Side-chain swaps in a minibinder against an EF-hand domain-containing protein

Target, a metazoan EF-hand domain-containing protein: MGNKVGVFTDEQIEAFQDCTFFTKKEILRIFRRFRELAPNAIPKVMSSVDTNRIRLPYQQVKAMTELKENPFCERICQVFSEDGTGALSFEDFLDLFSVLSEIAPRELKTVYAFKIYDFDGDNYLGKEDLRSTLRCLTRNELSEEEVEFVVEKVLEETDLDDDGKLSYIEFEHVISRSPDFMTTFHVRI

Starting binder: SRNEQILRRVLELVEEVAETYPRSVDDDDDDDDDDIVEIVNFLISLLFFFVSLLYKALKKEEEEERR

Predicted complex (target, then binder):
Amino acid sequence: MGNKVGVFTDEQIEAFQDCTFFTKKEILRIFRRFRELAPNAIPKVMSSVDTNRIRLPYQQVKAMTELKENPFCERICQVFSEDGTGALSFEDFLDLFSVLSEIAPRELKTVYAFKIYDFDGDNYLGKEDLRSTLRCLTRNELSEEEVEFVVEKVLEETDLDDDGKLSYIEFEHVISRSPDFMTTFHVRI
Amino acid sequence: SRNEQILRRVLELVEEVAETYPRSVDDDDDDDDDDIVEIVNFLISLLFFFVSLLYKALKKEEEEERR
Repeated sequence: MGNKVGVFTDEQIEAFQDCTFFTKKEILRIFRRFRELAPNAIPKVMSSVDTNRIRLPYQQVKAMTELKENPFCERICQVFSEDGTGALSFEDFLDLFSVLSEIAPRELKTVYAFKIYDFDGDNYLGKEDLRSTLRCLTRNELSEEEVEFVVEKVLEETDLDDDGKLSYIEFEHVISRSPDFMTTFHVRI
Repeated sequence: SRNEQILRRVLELVEEVAETYPRSVDDDDDDDDDDIVEIVNFLISLLFFFVSLLYKALKKEEEEERR
């Protein structure tokens, strides 16, 4: 092992690379970020069991710079939490960063955006999902009348045929028509 | 019109949320700005649905006023 104790074995690194868009160097940087959220709970050397069993609760994860001002932070944690508790293992955290990375394809980001909007998990965006999303996006600054007006306008602009809710395909169609917003906001970031 | 005013206010609020999100990382003091994983603000993808549709609705309201 030379002069340094590695955080992960070569086999663990290869497994992480097979499941993500990251290089070894990037995986180690993401681990440093993970450990910085809870340095007393995360060991400096991670076994294969540790990477899935040790979990950071939402309250620690929300301190991340990328998430702390994100109104969907709780939803993001819930969607990426493999055990469904909202707490993130390192494996969950790595998946989150993989989707957030610039390299991740647009289609993957769209899948996760839909999951985040789908508060009740029924694989459709109904009116209540749209209300909840809009309240998050505007930090509850809209009156109920304004929320209802906007939700109605959003539904009028989508191709809703029979049931007043959006399937993933309808949602994806809206996202695909706006490539210039992705480019514009990416440059600002 | 009142409809137009509501849509503009909502767009402003949504844009303010987008503007509060920091870029992932470039503000290192001294060492390795090249080592930072670049994280696209995922909020941009979450915003596209509403922003796209709100701009379209606002455009329709403006056209109705010209008629």

All structures and binding outcomes below were computed, and none was measured.

Candidate 1, with lysine in place of Leu46 and glutamine in place of Phe49, was predicted to bind far more weakly than the starting baseline. Leu46 had rested against target Phe72, Ala113 and Ile116, and Phe49 against target Tyr117, Leu130 and Phe171. The variant could not be placed reliably, probably because polar groups suit these greasy pockets poorly.

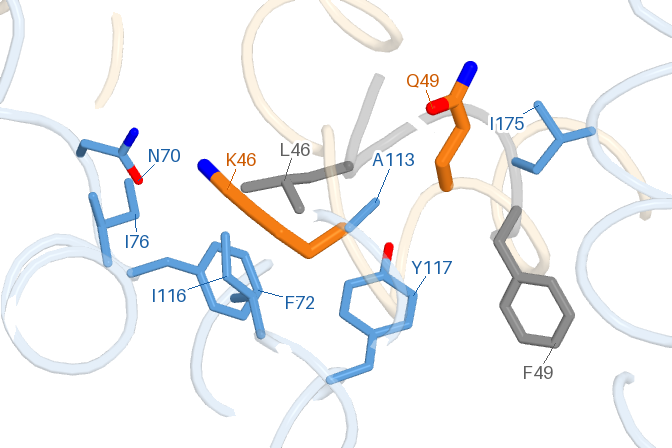
Lys46 and Gln49 overlaid on the earlier pose near target Phe72, Ile116 and Tyr117, with old side chains gray, new ones orange and target residues blue. Only one of the repeated predictions is pictured each time, with dashes for its possible hydrogen bonds; the text follows the consensus of the predictions, so the two can differ.

Candidate 2 had isoleucine in place of Val14 and glutamate in place of Asp30. It was predicted to bind more tightly and became the baseline. The longer isoleucine settled against target Leu137, which valine had only grazed, a plausible source of the gain. Position 30 made no lasting contact either way.

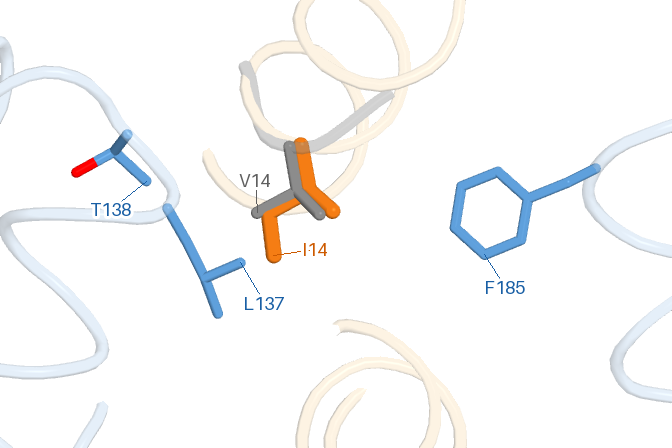
Isoleucine in place of Val14, with target Leu137 and Thr138.

With valine in place of Tyr21 and methionine in place of Leu54, candidate 3 was predicted to bind far more weakly. Valine lost the tyrosine's packing and hydrogen bonds to the backbone of target Glu69 and Asn70. Methionine lay against target Val150 instead of Val154.

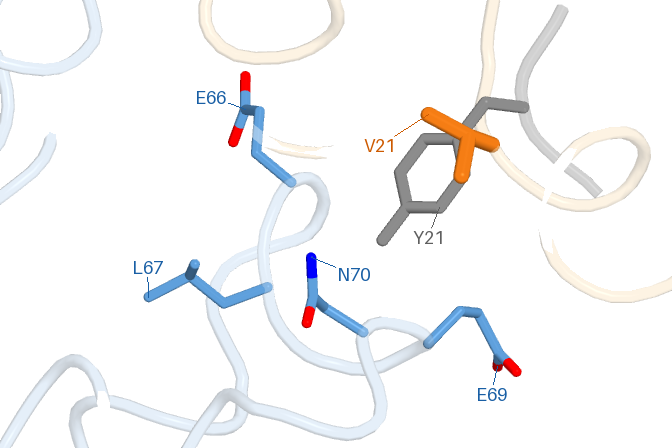
Valine in place of Tyr21, with target Glu69 and Asn70.

Candidate 4 combined phenylalanine in place of Ile44, leucine in place of Val51 and methionine in place of Lys56, and was predicted to bind more weakly. Phe44 and Leu51 both reached target Phe185, but position 44 left target Phe181 and Met182, and the uncharged Met56 hardly met target Glu157. Added bulk apparently rearranged the packing without improving it.

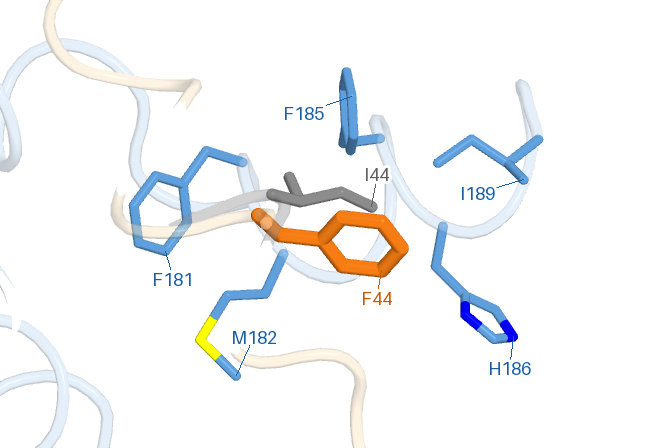
Phenylalanine in place of Ile44, with target Phe181, Met182 and Phe185.

Valine in place of Ala18, methionine in place of Glu38 and arginine in place of Leu53 gave candidate 5, predicted to bind far more weakly. Its position on the target was uncertain. Ala18 had touched target Phe185, and Glu38 target Glu102. Leu53 had nestled against target Val154 and Val174, so burying a charge there was a likely problem.

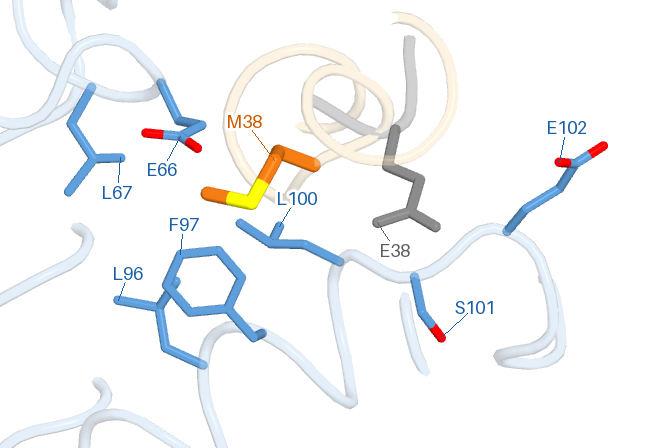
Methionine in place of Glu38, overlaid on the earlier pose near target Ser101 and Glu102.

Candidate 6, carrying aspartate in place of Asn3 and methionine in place of Phe49, was predicted to bind far more weakly, with no dependable binding geometry. Asn3 had leaned on target Phe149. Methionine kept position 49 hydrophobic, but may have filled its pocket less well than a flat ring.

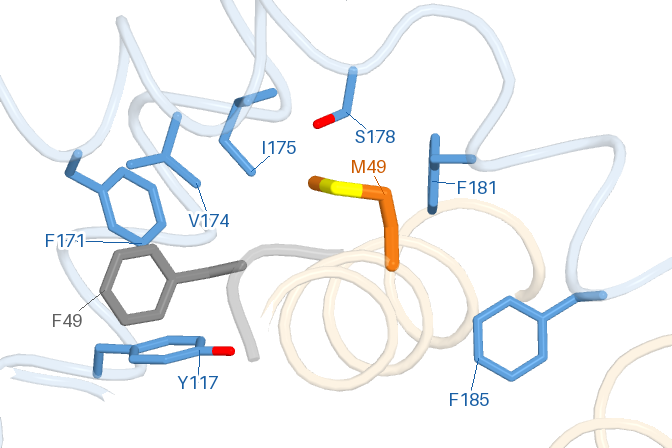
Methionine in place of Phe49, overlaid on the earlier pose near target Tyr117, Phe171 and Val174.

Candidate 7 had valine in place of Arg9, glutamate in place of Ala18 and tyrosine in place of Lys60. It was predicted to bind far more weakly, and its placement was doubtful. The swaps removed the binder's side of salt bridges to target Glu146 and Glu157 and introduced a charge where alanine had met target Phe185.

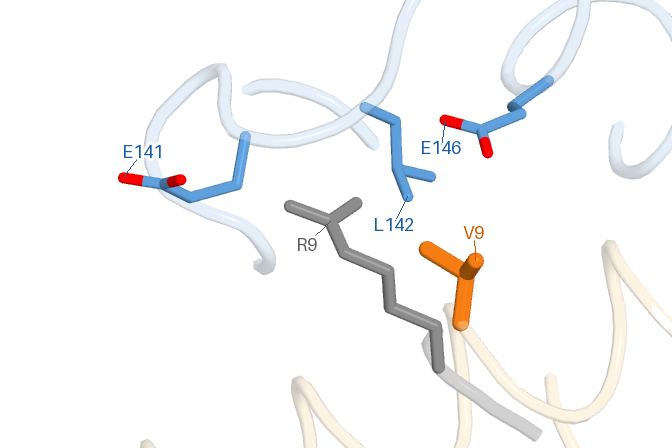
Valine in place of Arg9, with target Glu141 and Glu146.

For candidate 8, with phenylalanine in place of Glu15, leucine in place of Asn41 and methionine in place of Phe49, the prediction was weaker binding. In a shifted pose, Phe15 gained target Phe185 and Ile189, and Leu41 gained target Leu67, Phe97 and Leu100. Met49, however, missed target Val154, Leu166 and Val174, again suggesting a poorer fit than phenylalanine.

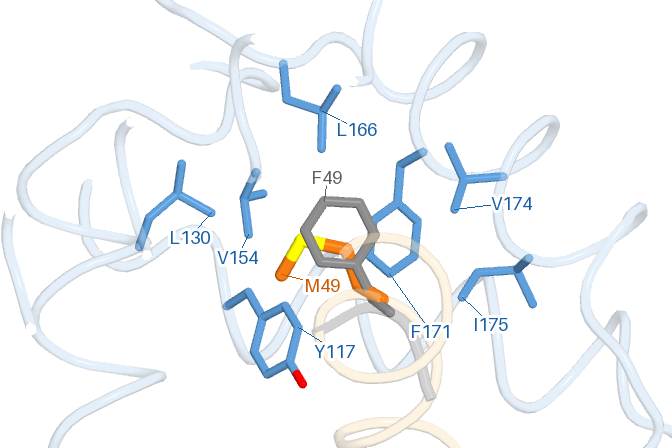
Methionine in place of Phe49, with target Tyr117, Leu130, Leu166 and Phe171.

Candidate 9 introduced glutamate in place of Asp26, valine in place of Asp31 and glutamine in place of Val37. Predicted to bind more tightly, it became the baseline. None of these positions held a persistent contact before or after, so any effect was presumably indirect. The binder shifted, bringing its Asp35, Ile36 and Tyr55 against target Phe97, Glu66 and Phe181, respectively.

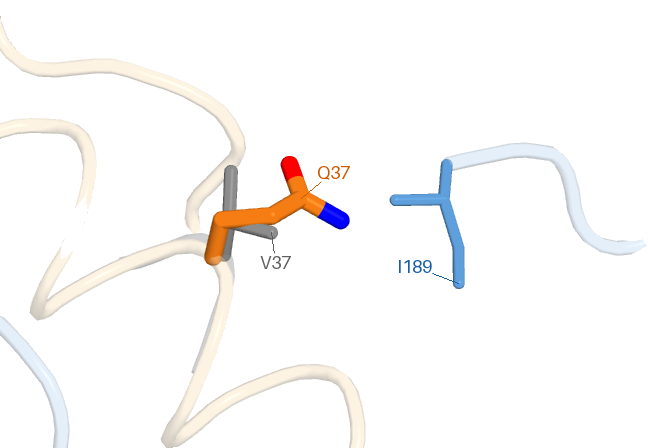
Glutamine in place of Val37, with target Ile189.

Methionine in place of Leu13 and tryptophan in place of Lys60 left candidate 10 predicted to bind far more weakly, without a credible pose. Leu13 had fitted against target Thr138, Glu141 and Leu142. As with tyrosine earlier, an aromatic residue at position 60 could not supply the salt bridge to target Glu157.

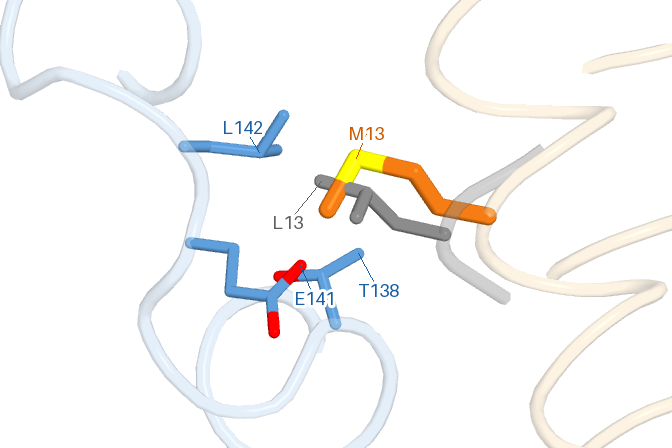
Methionine in place of Leu13, with target Thr138, Glu141 and Leu142.

Candidate 11, with serine in place of Ile36, glycine in place of Ser45 and glutamine in place of Leu47, was predicted to bind more tightly and became the baseline. Serine added a hydrogen bond to target Glu66, a better chemical match than isoleucine, and binder Glu38 gained a salt bridge with target Lys109. These gains may have outweighed the packing that position 47 lost at target Leu137 and Phe185, and binder Ile14 at Leu137. Position 45 remained without a regular partner.

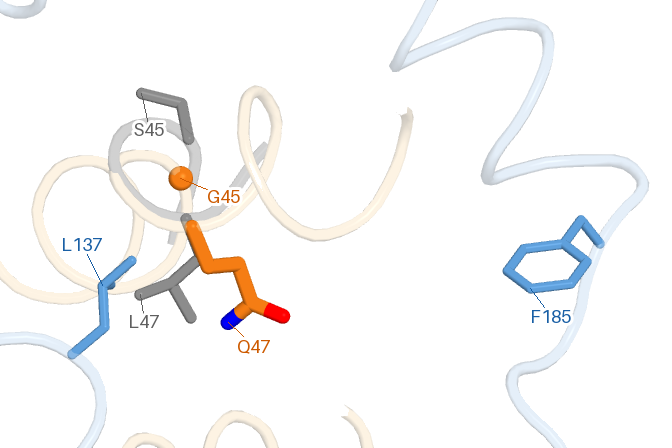
Glutamine in place of Leu47 and glycine in place of Ser45, with target Leu137 and Phe185.

Candidate 12 had lysine in place of Val31, serine in place of Glu38 and alanine in place of Val51. It was predicted to bind about as tightly as the baseline, which was retained. Serine gave up the bridge to target Lys109 but also removed a negative charge beside target Glu102, effects that may have cancelled. Lys31 reached target Arg29, and Ala51 target Phe185.

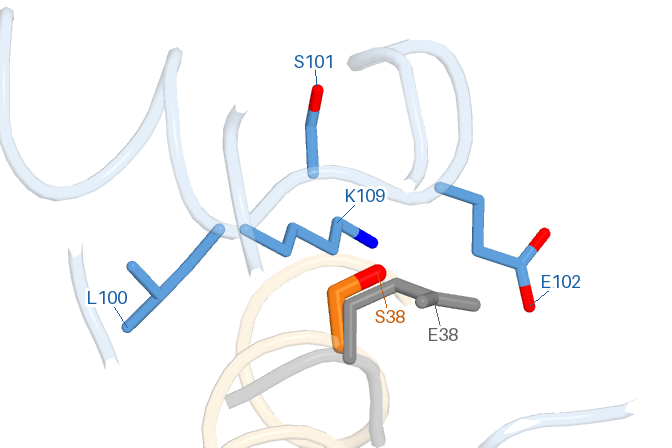
Serine in place of Glu38, with target Ser101, Glu102 and Lys109.

With phenylalanine in place of Leu11, alanine in place of Asp35 and leucine in place of Phe42, candidate 13 was predicted to bind far more weakly. The pose moved, and Leu42 lost the ring's contacts with target Lys109, Tyr112, Ala113 and Ile116. Alanine forfeited the salt bridge to target Arg29, while Phe11 found no stable partner.

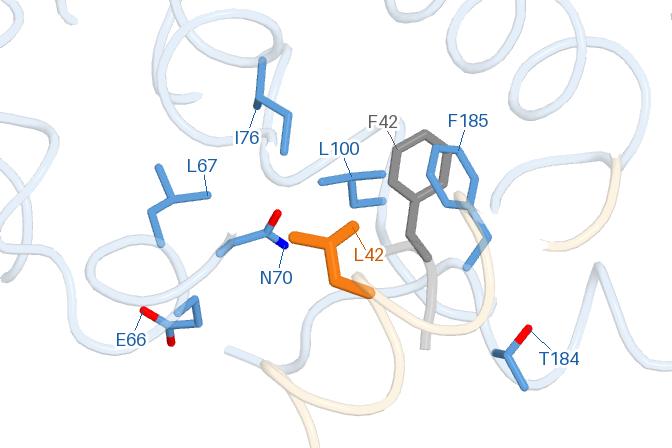
Leucine in place of Phe42, with target Leu100 and Phe185.

Candidate 14 carried phenylalanine in place of Tyr21, alanine in place of Leu46 and leucine in place of Lys56, and was predicted to bind far more weakly. Ala46 kept a backbone hydrogen bond to target Tyr117 but lost target Phe72, Ala113 and Ile116, probably being too short. Phe21 lost target Asn70, Leu56 scarcely reached target Glu157, and the shifted binder gave up its bridges to target Arg29.

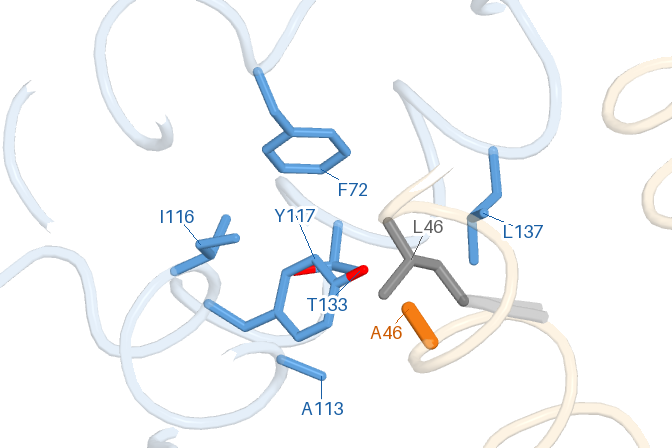
Alanine in place of Leu46, with target Phe72, Ala113, Ile116 and Tyr117.

Alanine in place of Val17, leucine in place of Arg23 and asparagine in place of Glu61 made candidate 15, predicted to bind more weakly. The smaller Ala17 gained a backbone hydrogen bond to target Arg139 but lost target Leu137 and Thr138. Neutral Asn61 dropped the salt bridge to target Lys153, and position 23 stayed unengaged.

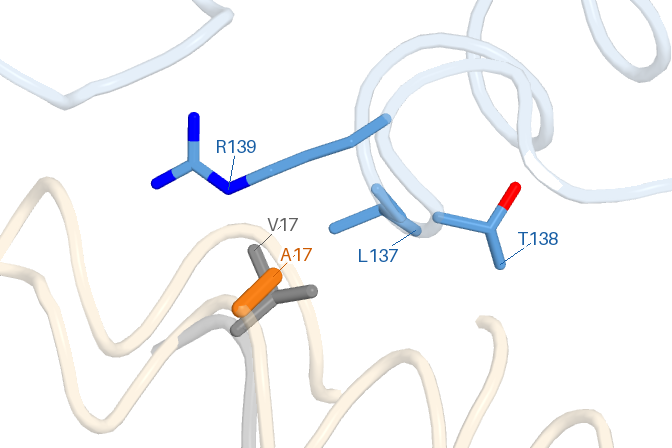
Alanine in place of Val17, with target Leu137, Thr138 and Arg139.

The best design was candidate 11, which also carried the swaps of candidates 2 and 9 and was predicted to bind far more tightly than the start.

Final binder: SRNEQILRRVLELIEEVAETYPRSVEDDDEVDDDDSQEIVNFLIGLQFFFVSLLYKALKKEEEEERR

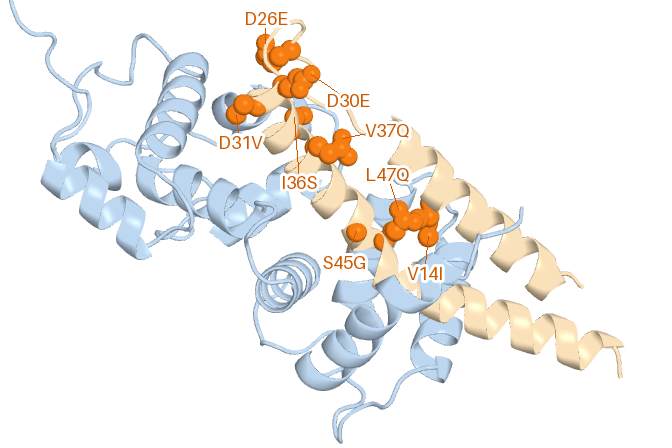
The final complex, with the target pale blue, the binder pale orange and side chains that differ from the start as orange spheres.

Because swaps were always made in groups, the preferences of individual positions remained inferences. The predictions favored a hydrophobic face on the binder's second helix: aromatic rings at 42 and 49, and leucines at 46 and 53. Phe50, never swapped, also made extensive contact. On the first helix, they favored keeping Leu13 and Val17 near target Thr138, with Tyr21 in the following loop.

Around this core, the predictions favored complementary polar groups: binder Arg9 with target Glu146, Asp35 with target Arg29, Ser36 with target Glu66, Lys60 with target Glu157 and Glu61 with target Lys153. Positions 31, 38 and 51 tolerated some variation, and position 47 accepted glutamine. The predictions argued against putting polar or smaller side chains in the core pockets, or trading the salt bridges at 9, 35, 60 and 61 for neutral side chains.